Scientist: Which surface of the target does this nanobody cover? The target is a polymerase beta nucleotidyltransferase domain-containing protein from the Bacteroidota/Chlorobiota group.

Target sequence: MEQIIQKAAQFFRDKPVKRAYLFGSAARGERTAESDVDILVDLDYENGADFFAFIDMQEALTELLQTKVDLVSSNGLSSFIKPQIDQEKQLIYEKI

Starting nanobody: QVQLVESGGGMVQPGGSLRLSCAASGFQVEDYQMSWVRRAPGKGPEWVSTILFYSIGTNYADSVKGRFTISRDNAKNTLYLQMNSLKPEDTALYYCAAAGASASDLHWGQGTQVTVSS

Computed backbone of the complex, before any changes:
């Protein structure tokens, strides 16, 4: 898990992402080898985050981490599920 | 079943206007990041514009900023692109695309042709 976090944090350094968080089973310490890695991103829409950037990042992370990655945009979360994700999420990257 | 159907394309002279529509079914457009993407002859896909979840913002490619306006009508479950001051380089097949909160929740329409020529 720590190696996955380090790789993901390095990956985001040149991406249009303000912050990235681990959430879901990995953030709760419940991840299995078959579990997806759930990553929440605050996209930097003013500095190059577009439709393709979002889609391409999920594909690239899946390849880099050699596990299925579910990349989720924070702005897309419903008001119903956002509080639960906010409580469990763990910051893994923040743009300086 | 999710479906996106574009319409409103056609032939127009330089300086003219068109309004594209994208009718969605199987999901609510306000819950998705809705985008227009175009593909010009001999070129790869180019992102044009996005309206964010719950209408919290809009964004445009530099090449269309100030000329194009993205909007949606949640009651009609329809996305729009108002295109003004059209140029020959705007000639392309225009696609509607929808991405949910997850990047895996991605849907495309079949496109509508816009041709700008004298």
């Amino acid at each position: 898990m720590e190696q996955i976090i380090q790789k993901a944090a390095q990956f985001f350094r040149d991406k249009p992402v303000k912050r990235a968080y681990l959430f879901g089973s990995a953030a709760r310490g419940e991840r299995t080898a078959e579990s997806d890695v759930d990553i929440l991103v605050d996209l930097d829409y003013e500095n190059g985050a577009d439709f393709f950037a979002f889609i391409d990042m999920q594909e690239a992370l899946t390849e880099l981490l050699q596990t299925k990655v579910d990349l989720v945009s924070s702005n897309g979360l419903s008001s119903f599920i956002k509080p639960q994700i906010d409580q469990e999420k763990q910051l893994i990257y923040e743009k300086i | 079943q999710v479906q996106l159907v574009e319409s409103g394309g056609g032939m127009v002279q330089p300086g003219g206007s068109l309004r594209l529509s994208c009718a969605a079914s199987g999901f609510q457009v306000e819950d998705y990041q809705m985008s227009w993407v175009r593909r010009a002859p001999g070129k790869g896909p180019e992102w044009v514009s996005t309206i964010l979840f719950y209408s919290i913002g809009t964004n445009y490619a530099d090449s269309v900023k100030g000329r194009f306006t993205i909007s949606r009508d949640n009651a009609k479950n329809t996305l729009y692109l108002q295109m003004n001051s059209l140029k020959p380089e705007d000639t392309a097949l225009y696609y509607c695309a929808a991405a949910g909160a997850s990047a895996s929740d991605l849907h495309w329409g079949q496109g509508t042709q816009v041709t700008v020529s004298s």

Colleague: It covers a hydrophobic helical patch formed by target F51, F52, F54 and I55, the strand from D70 to S73, and nearby Y45, Q58, N75 and G76. Numbering is sequential along each chain, not by an antibody scheme. Nothing here is measured: structures and outcomes alike are computed predictions.

Scientist: Would S35W with A101M make the binder better?

Colleague: Probably not; it looks far worse. Binder S35, in CDR1, rests against target F51, while A101, in CDR3, touches target G76 and shares a backbone hydrogen bond with S73. The variant has no reliable docked structure. Crowding is plausible, but I can't blame either mutation alone. The start remains the incumbent, our best design so far.

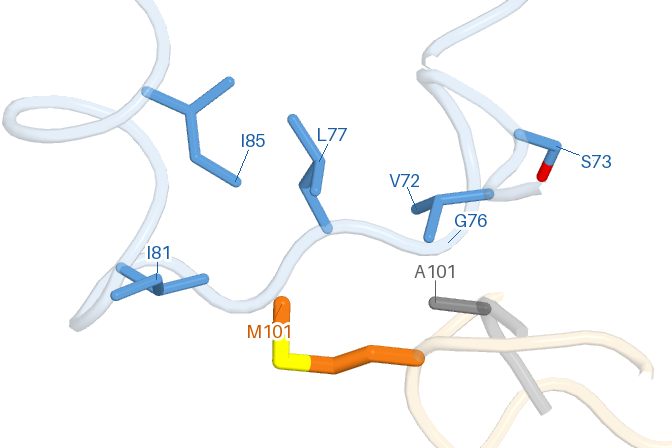
A101M near target S73, G76 and L77, with the old side chain gray, the new one orange and target residues blue. Each close-up shows one of several predicted models, with close polar atoms joined by dashes; the text counts only contacts that most of the models share.

Scientist: Do F53Q and G57T together give a better or a worse binder?

Colleague: A better one, by prediction, and it becomes the incumbent. In CDR2, F53 lies against target S73, N75 and G76; glutamine keeps only G76, and binder I56 also loses target N75. Position 57 makes no lasting contact either way. Glutamine may suit this polar edge, or threonine may steady the loop, but their effects aren't separated.

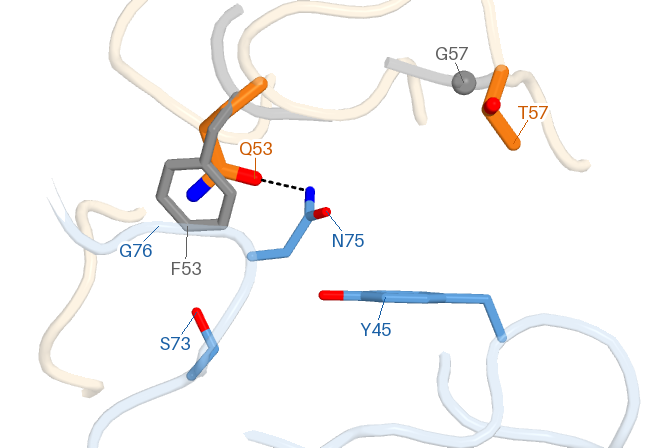
F53Q and G57T, with target Y45, S73, N75 and G76.

Scientist: Assume A101F is introduced. Is binding predicted to drop?

Colleague: Yes, it's predicted to drop steeply. The ring reaches target V72, L77 and I81, and contacts appear elsewhere with Y45 and N75. But this CDR3 position gives up target G76 and its backbone bond to S73. I infer that the added packing can't repay disrupted pairing with the strand.

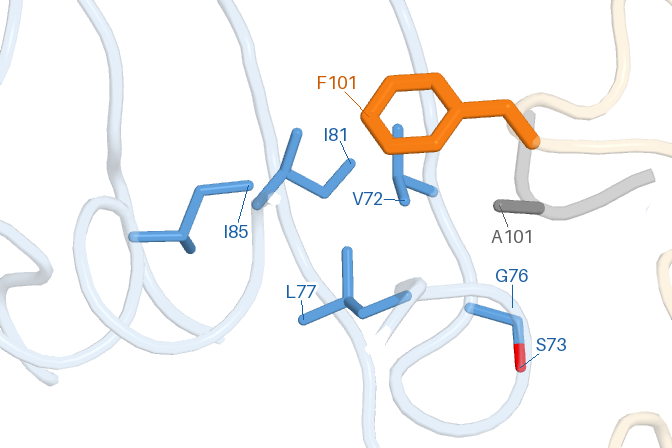
A101F, with target V72, S73, G76, L77 and I81.

Scientist: Is the A99V variant worth synthesizing for tighter binding?

Colleague: Likely so; binding is predicted to improve, and A99V joins the incumbent. Alanine at this CDR3 position touches target F51, whereas valine also reaches F54. The binder's framework residues V37 and W47 gain contact with F51 too. A modestly larger hydrophobic group seems to fill space beside the rings.

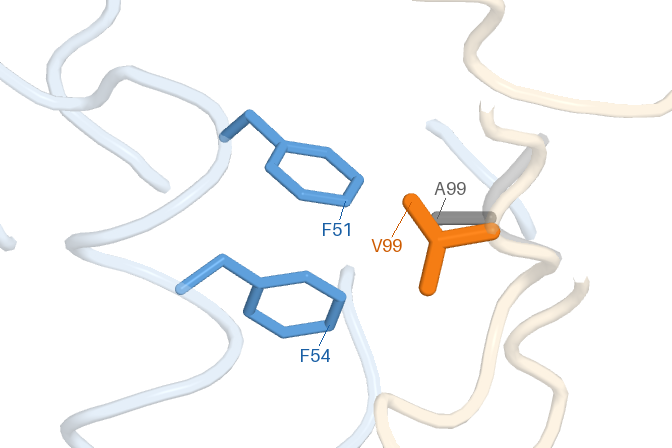
A99V beside target F51 and F54.

Scientist: Is the effect of S35K plus L52I on affinity positive, negative or null?

Colleague: Strongly negative, as modelled. In the incumbent, S35 meets target F51, and L52, in CDR2, meets target Y45. The variant can't be placed on the target with confidence. Burying lysine's charge beside a phenyl ring could be costly, though the isoleucine may contribute.

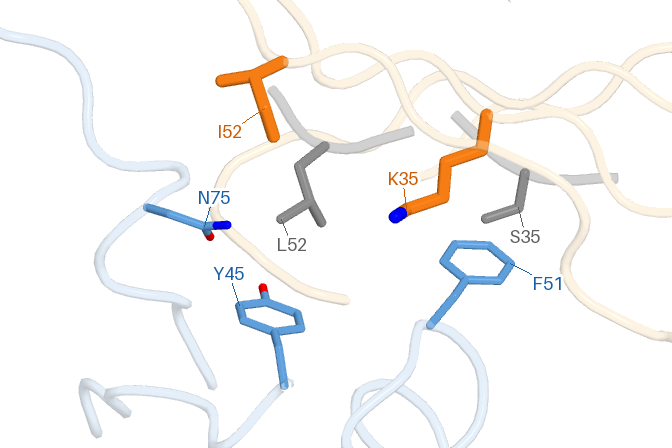
S35K and L52I, with target Y45, F51 and N75.

Scientist: Is the binder improved by S102T?

Colleague: It appears not; predicted binding worsens. This CDR3 serine hydrogen-bonds to target D70. Threonine bonds instead to target Q58 and the backbone of L71. Its extra methyl may turn the hydroxyl away from a more valuable, charged partner.

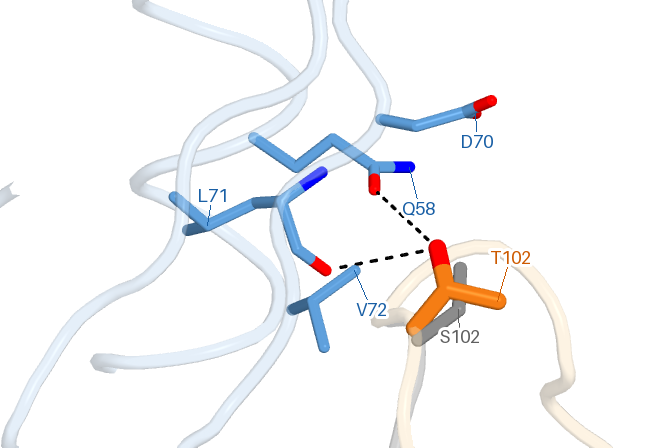
S102T, with target Q58, D70 and L71.

Scientist: Would S104R with L106I make the binder better?

Colleague: Probably not; predicted binding is about the same, so neither is kept. In CDR3, arginine trades serine's hydrogen bond to target Q58 for packing there and salt bridges with D36 and D70, but approaches the target's positively charged K68. Isoleucine keeps leucine's contact with target I55 and loses F51, as do binder V37 and W47. Gains and losses may cancel.

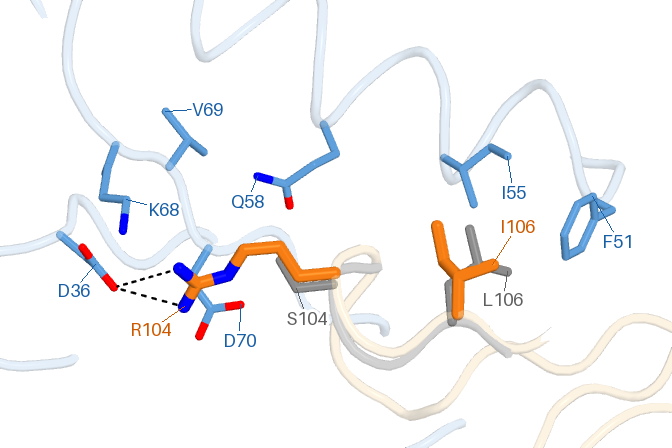
S104R and L106I, with target D36, F51, I55, Q58, K68 and D70.

Scientist: Does N59I turn it into a better or a worse binder?

Colleague: A better one, the prediction says, so the incumbent takes N59I. This CDR2 asparagine only grazes target Y45, and isoleucine brushes Y45, A49 and D50. Such faint contacts don't really explain the gain.

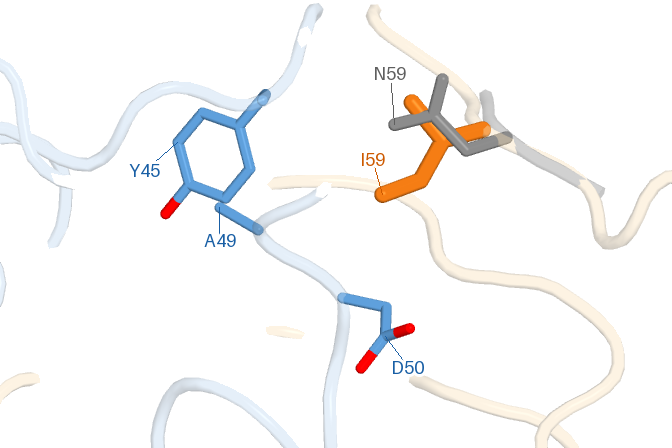
N59I, with target Y45, A49 and D50.

Scientist: Suppose Q33M goes in. Is binding expected to fall?

Colleague: No, it's expected to stay about level. Glutamine in CDR1 skims target Y45 and F51, while methionine settles against F51 and F54. Binder Q53 gains packing with target N75, but binder W47 loses target F51 and V99 loses target I55. Packing seems merely redistributed, and Q33 stays.

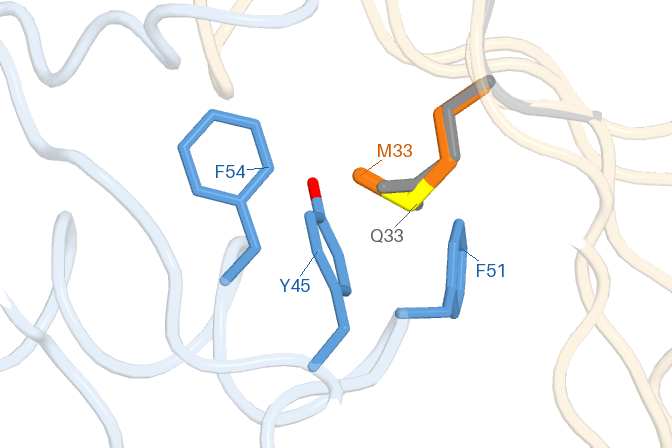
Q33M, with target Y45, F51 and F54.

Scientist: Is the L52F variant worth making if I want tighter binding?

Colleague: No, it's predicted to bind worse. Leucine and phenylalanine both lean on target Y45 from CDR2, so the contacts leave the loss unexplained. Setting one aromatic ring beside another doesn't guarantee a gain.

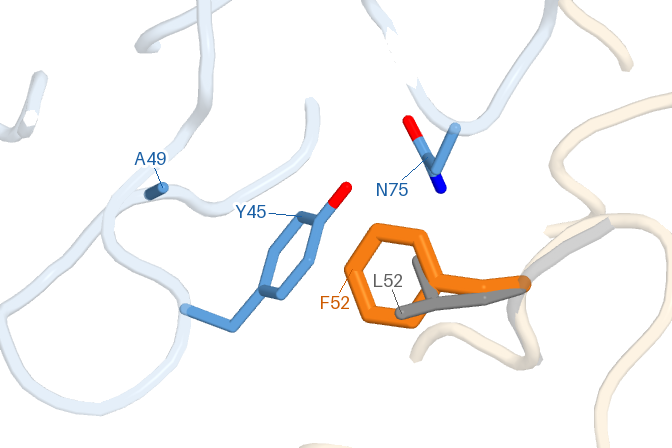
L52F, with target Y45, A49 and N75.

Scientist: For L52V with S102M, is the effect on affinity positive, negative or null?

Colleague: Negative, as computed. Valine retains leucine's contact with target Y45 and adds N75. Methionine lies against target D70 without serine's hydrogen bond. Among other shifts, binder Q53 exchanges its hydrogen bond to target N75 for packing, and binder V99 and A103 lose target I55. The missing D70 bond echoes S102T, though either mutation could be responsible.

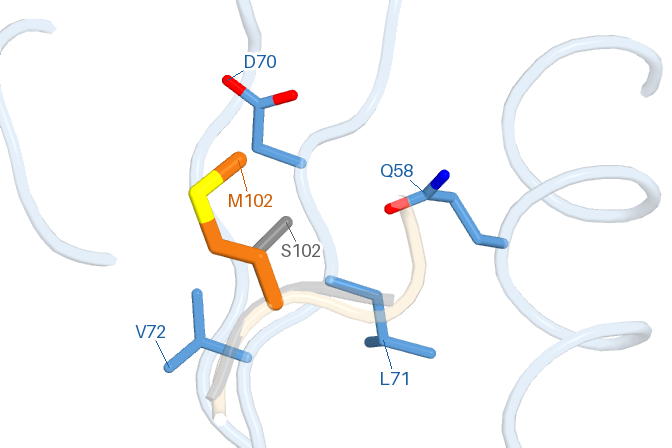
S102M, with target Q58, D70 and L71.

Scientist: Is the binder improved by L52T together with S104P?

Colleague: It appears not; predicted binding is far worse. The original leucine touches target Y45 and the serine bonds to target Q58, but the variant yields no trustworthy complex to compare. Proline restricts the backbone and might distort CDR3 near the target strand; threonine's share is unknown.

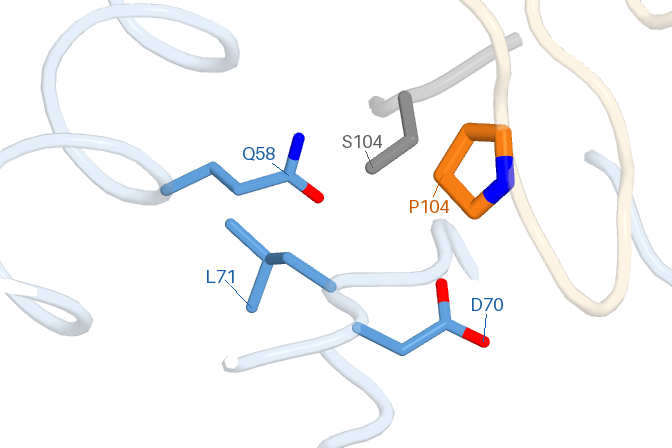
S104P, with target Q58, D70 and L71.

Scientist: Would A103Q make the binder better?

Colleague: Probably not; it looks far worse. This CDR3 alanine nestles against target F54, I55 and Q58 while its backbone bonds to that of L71. With glutamine, no dependable binding arrangement emerges. A longer, polar side chain presumably fits poorly in that snug, largely hydrophobic spot.

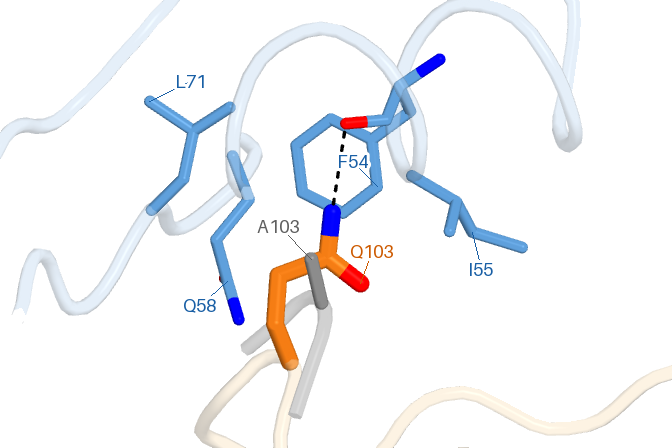
A103Q, with target F54, I55, Q58 and L71.

Scientist: How would you assess S35R: a better or a worse binder?

Colleague: A much worse one, by prediction. Serine's contact with target F51 gives way to an uncertain placement of the whole nanobody. This time the CDR1 position changes alone. Together with the tryptophan and lysine variants, that suggests little room for a large side chain, with charge a possible further cost.

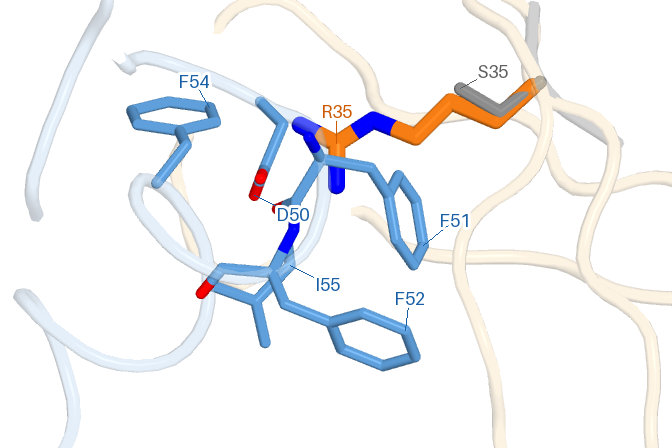
S35R laid onto the earlier design's pose, with target D50, F51, F52, F54 and I55.

Scientist: Assume A103W is introduced. Is binding predicted to drop?

Colleague: Yes, the predicted drop is large. Tryptophan preserves the backbone bond to target L71 and contact with F54, and adds F51. However, it loses target I55 and Q58, and binder V99 also parts from I55. Since polar and aromatic replacements both fare badly, size is the likely constraint.

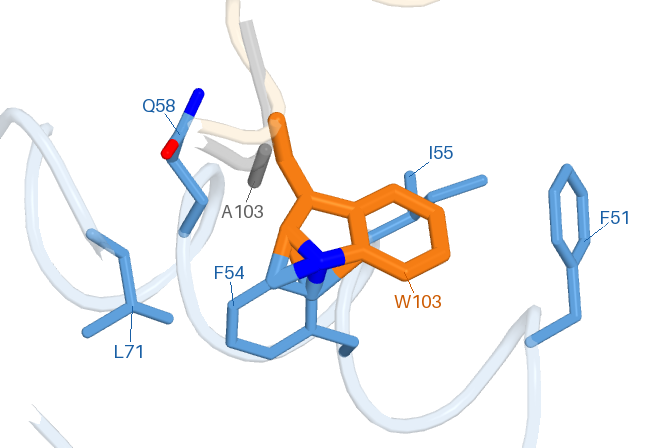
A103W, with target F51, F54, I55, Q58 and L71.

Scientist: Is a variant with L52Y and Y54R worth synthesizing for tighter binding?

Colleague: No, it's expected to bind worse. In CDR2, the new tyrosine keeps leucine's contact with target Y45 and bonds to the backbone of A49. Binder Y54 only skirts target N75 through S78, whereas arginine bonds to the backbones of N75 and L77. Binder I59 gains target D50, while binder W47 loses target F51. The new bonds may not repay stripping water from these polar groups, but neither mutation is isolated.

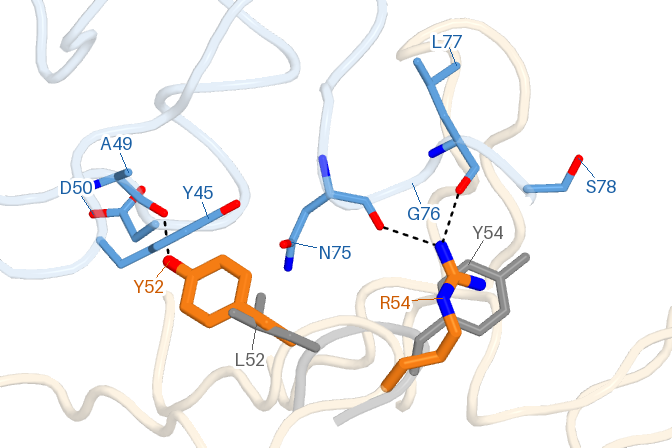
L52Y and Y54R, with target Y45, A49, N75 and L77.

Scientist: Which design comes out best overall?

Colleague: The incumbent carrying F53Q, G57T, N59I and A99V. It's predicted to bind far better than the start, with a confidently modelled interface.

Its sequence: QVQLVESGGGMVQPGGSLRLSCAASGFQVEDYQMSWVRRAPGKGPEWVSTILQYSITTIYADSVKGRFTISRDNAKNTLYLQMNSLKPEDTALYYCAAVGASASDLHWGQGTQVTVSS

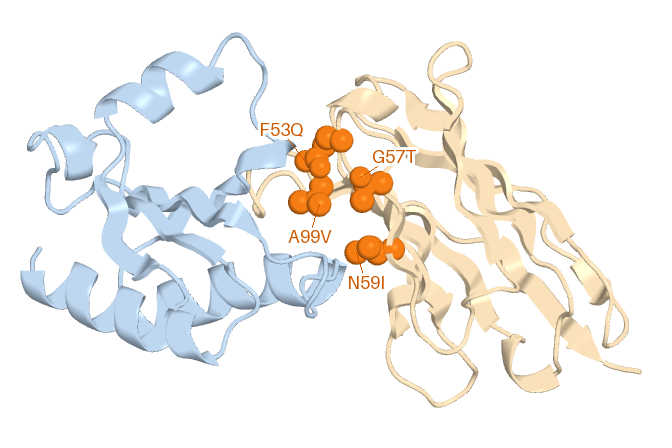
The whole final complex, with the target pale blue, the binder pale orange and side chains that differ from the start as orange spheres.

Scientist: So what does this target want from a binder?

Colleague: The predictions favor hydrophobic cover for the helical patch at target F51, F52, F54 and I55. The binder supplies it through framework V37, P45, W47 and W108 and CDR3 A97, V99 and L106, with valine preferred to alanine at 99.

Along the strand, they favor small residues at binder 101 and 103, whose backbones pair with target S73 and L71, and serine at 102 to bond with target D70. Binder S104 bonds to target Q58, though arginine is tolerated alongside L106I. In CDR2 they favor leucine at 52 against target Y45, isoleucine at 59, and Q53 together with T57, the glutamine bonding to target N75 in the final design.

They argue against bulk at binder 35, 101 and 103, phenylalanine at 52, and giving up the bond to target D70. Extra contacts alone are a poor guide, especially when they displace existing ones.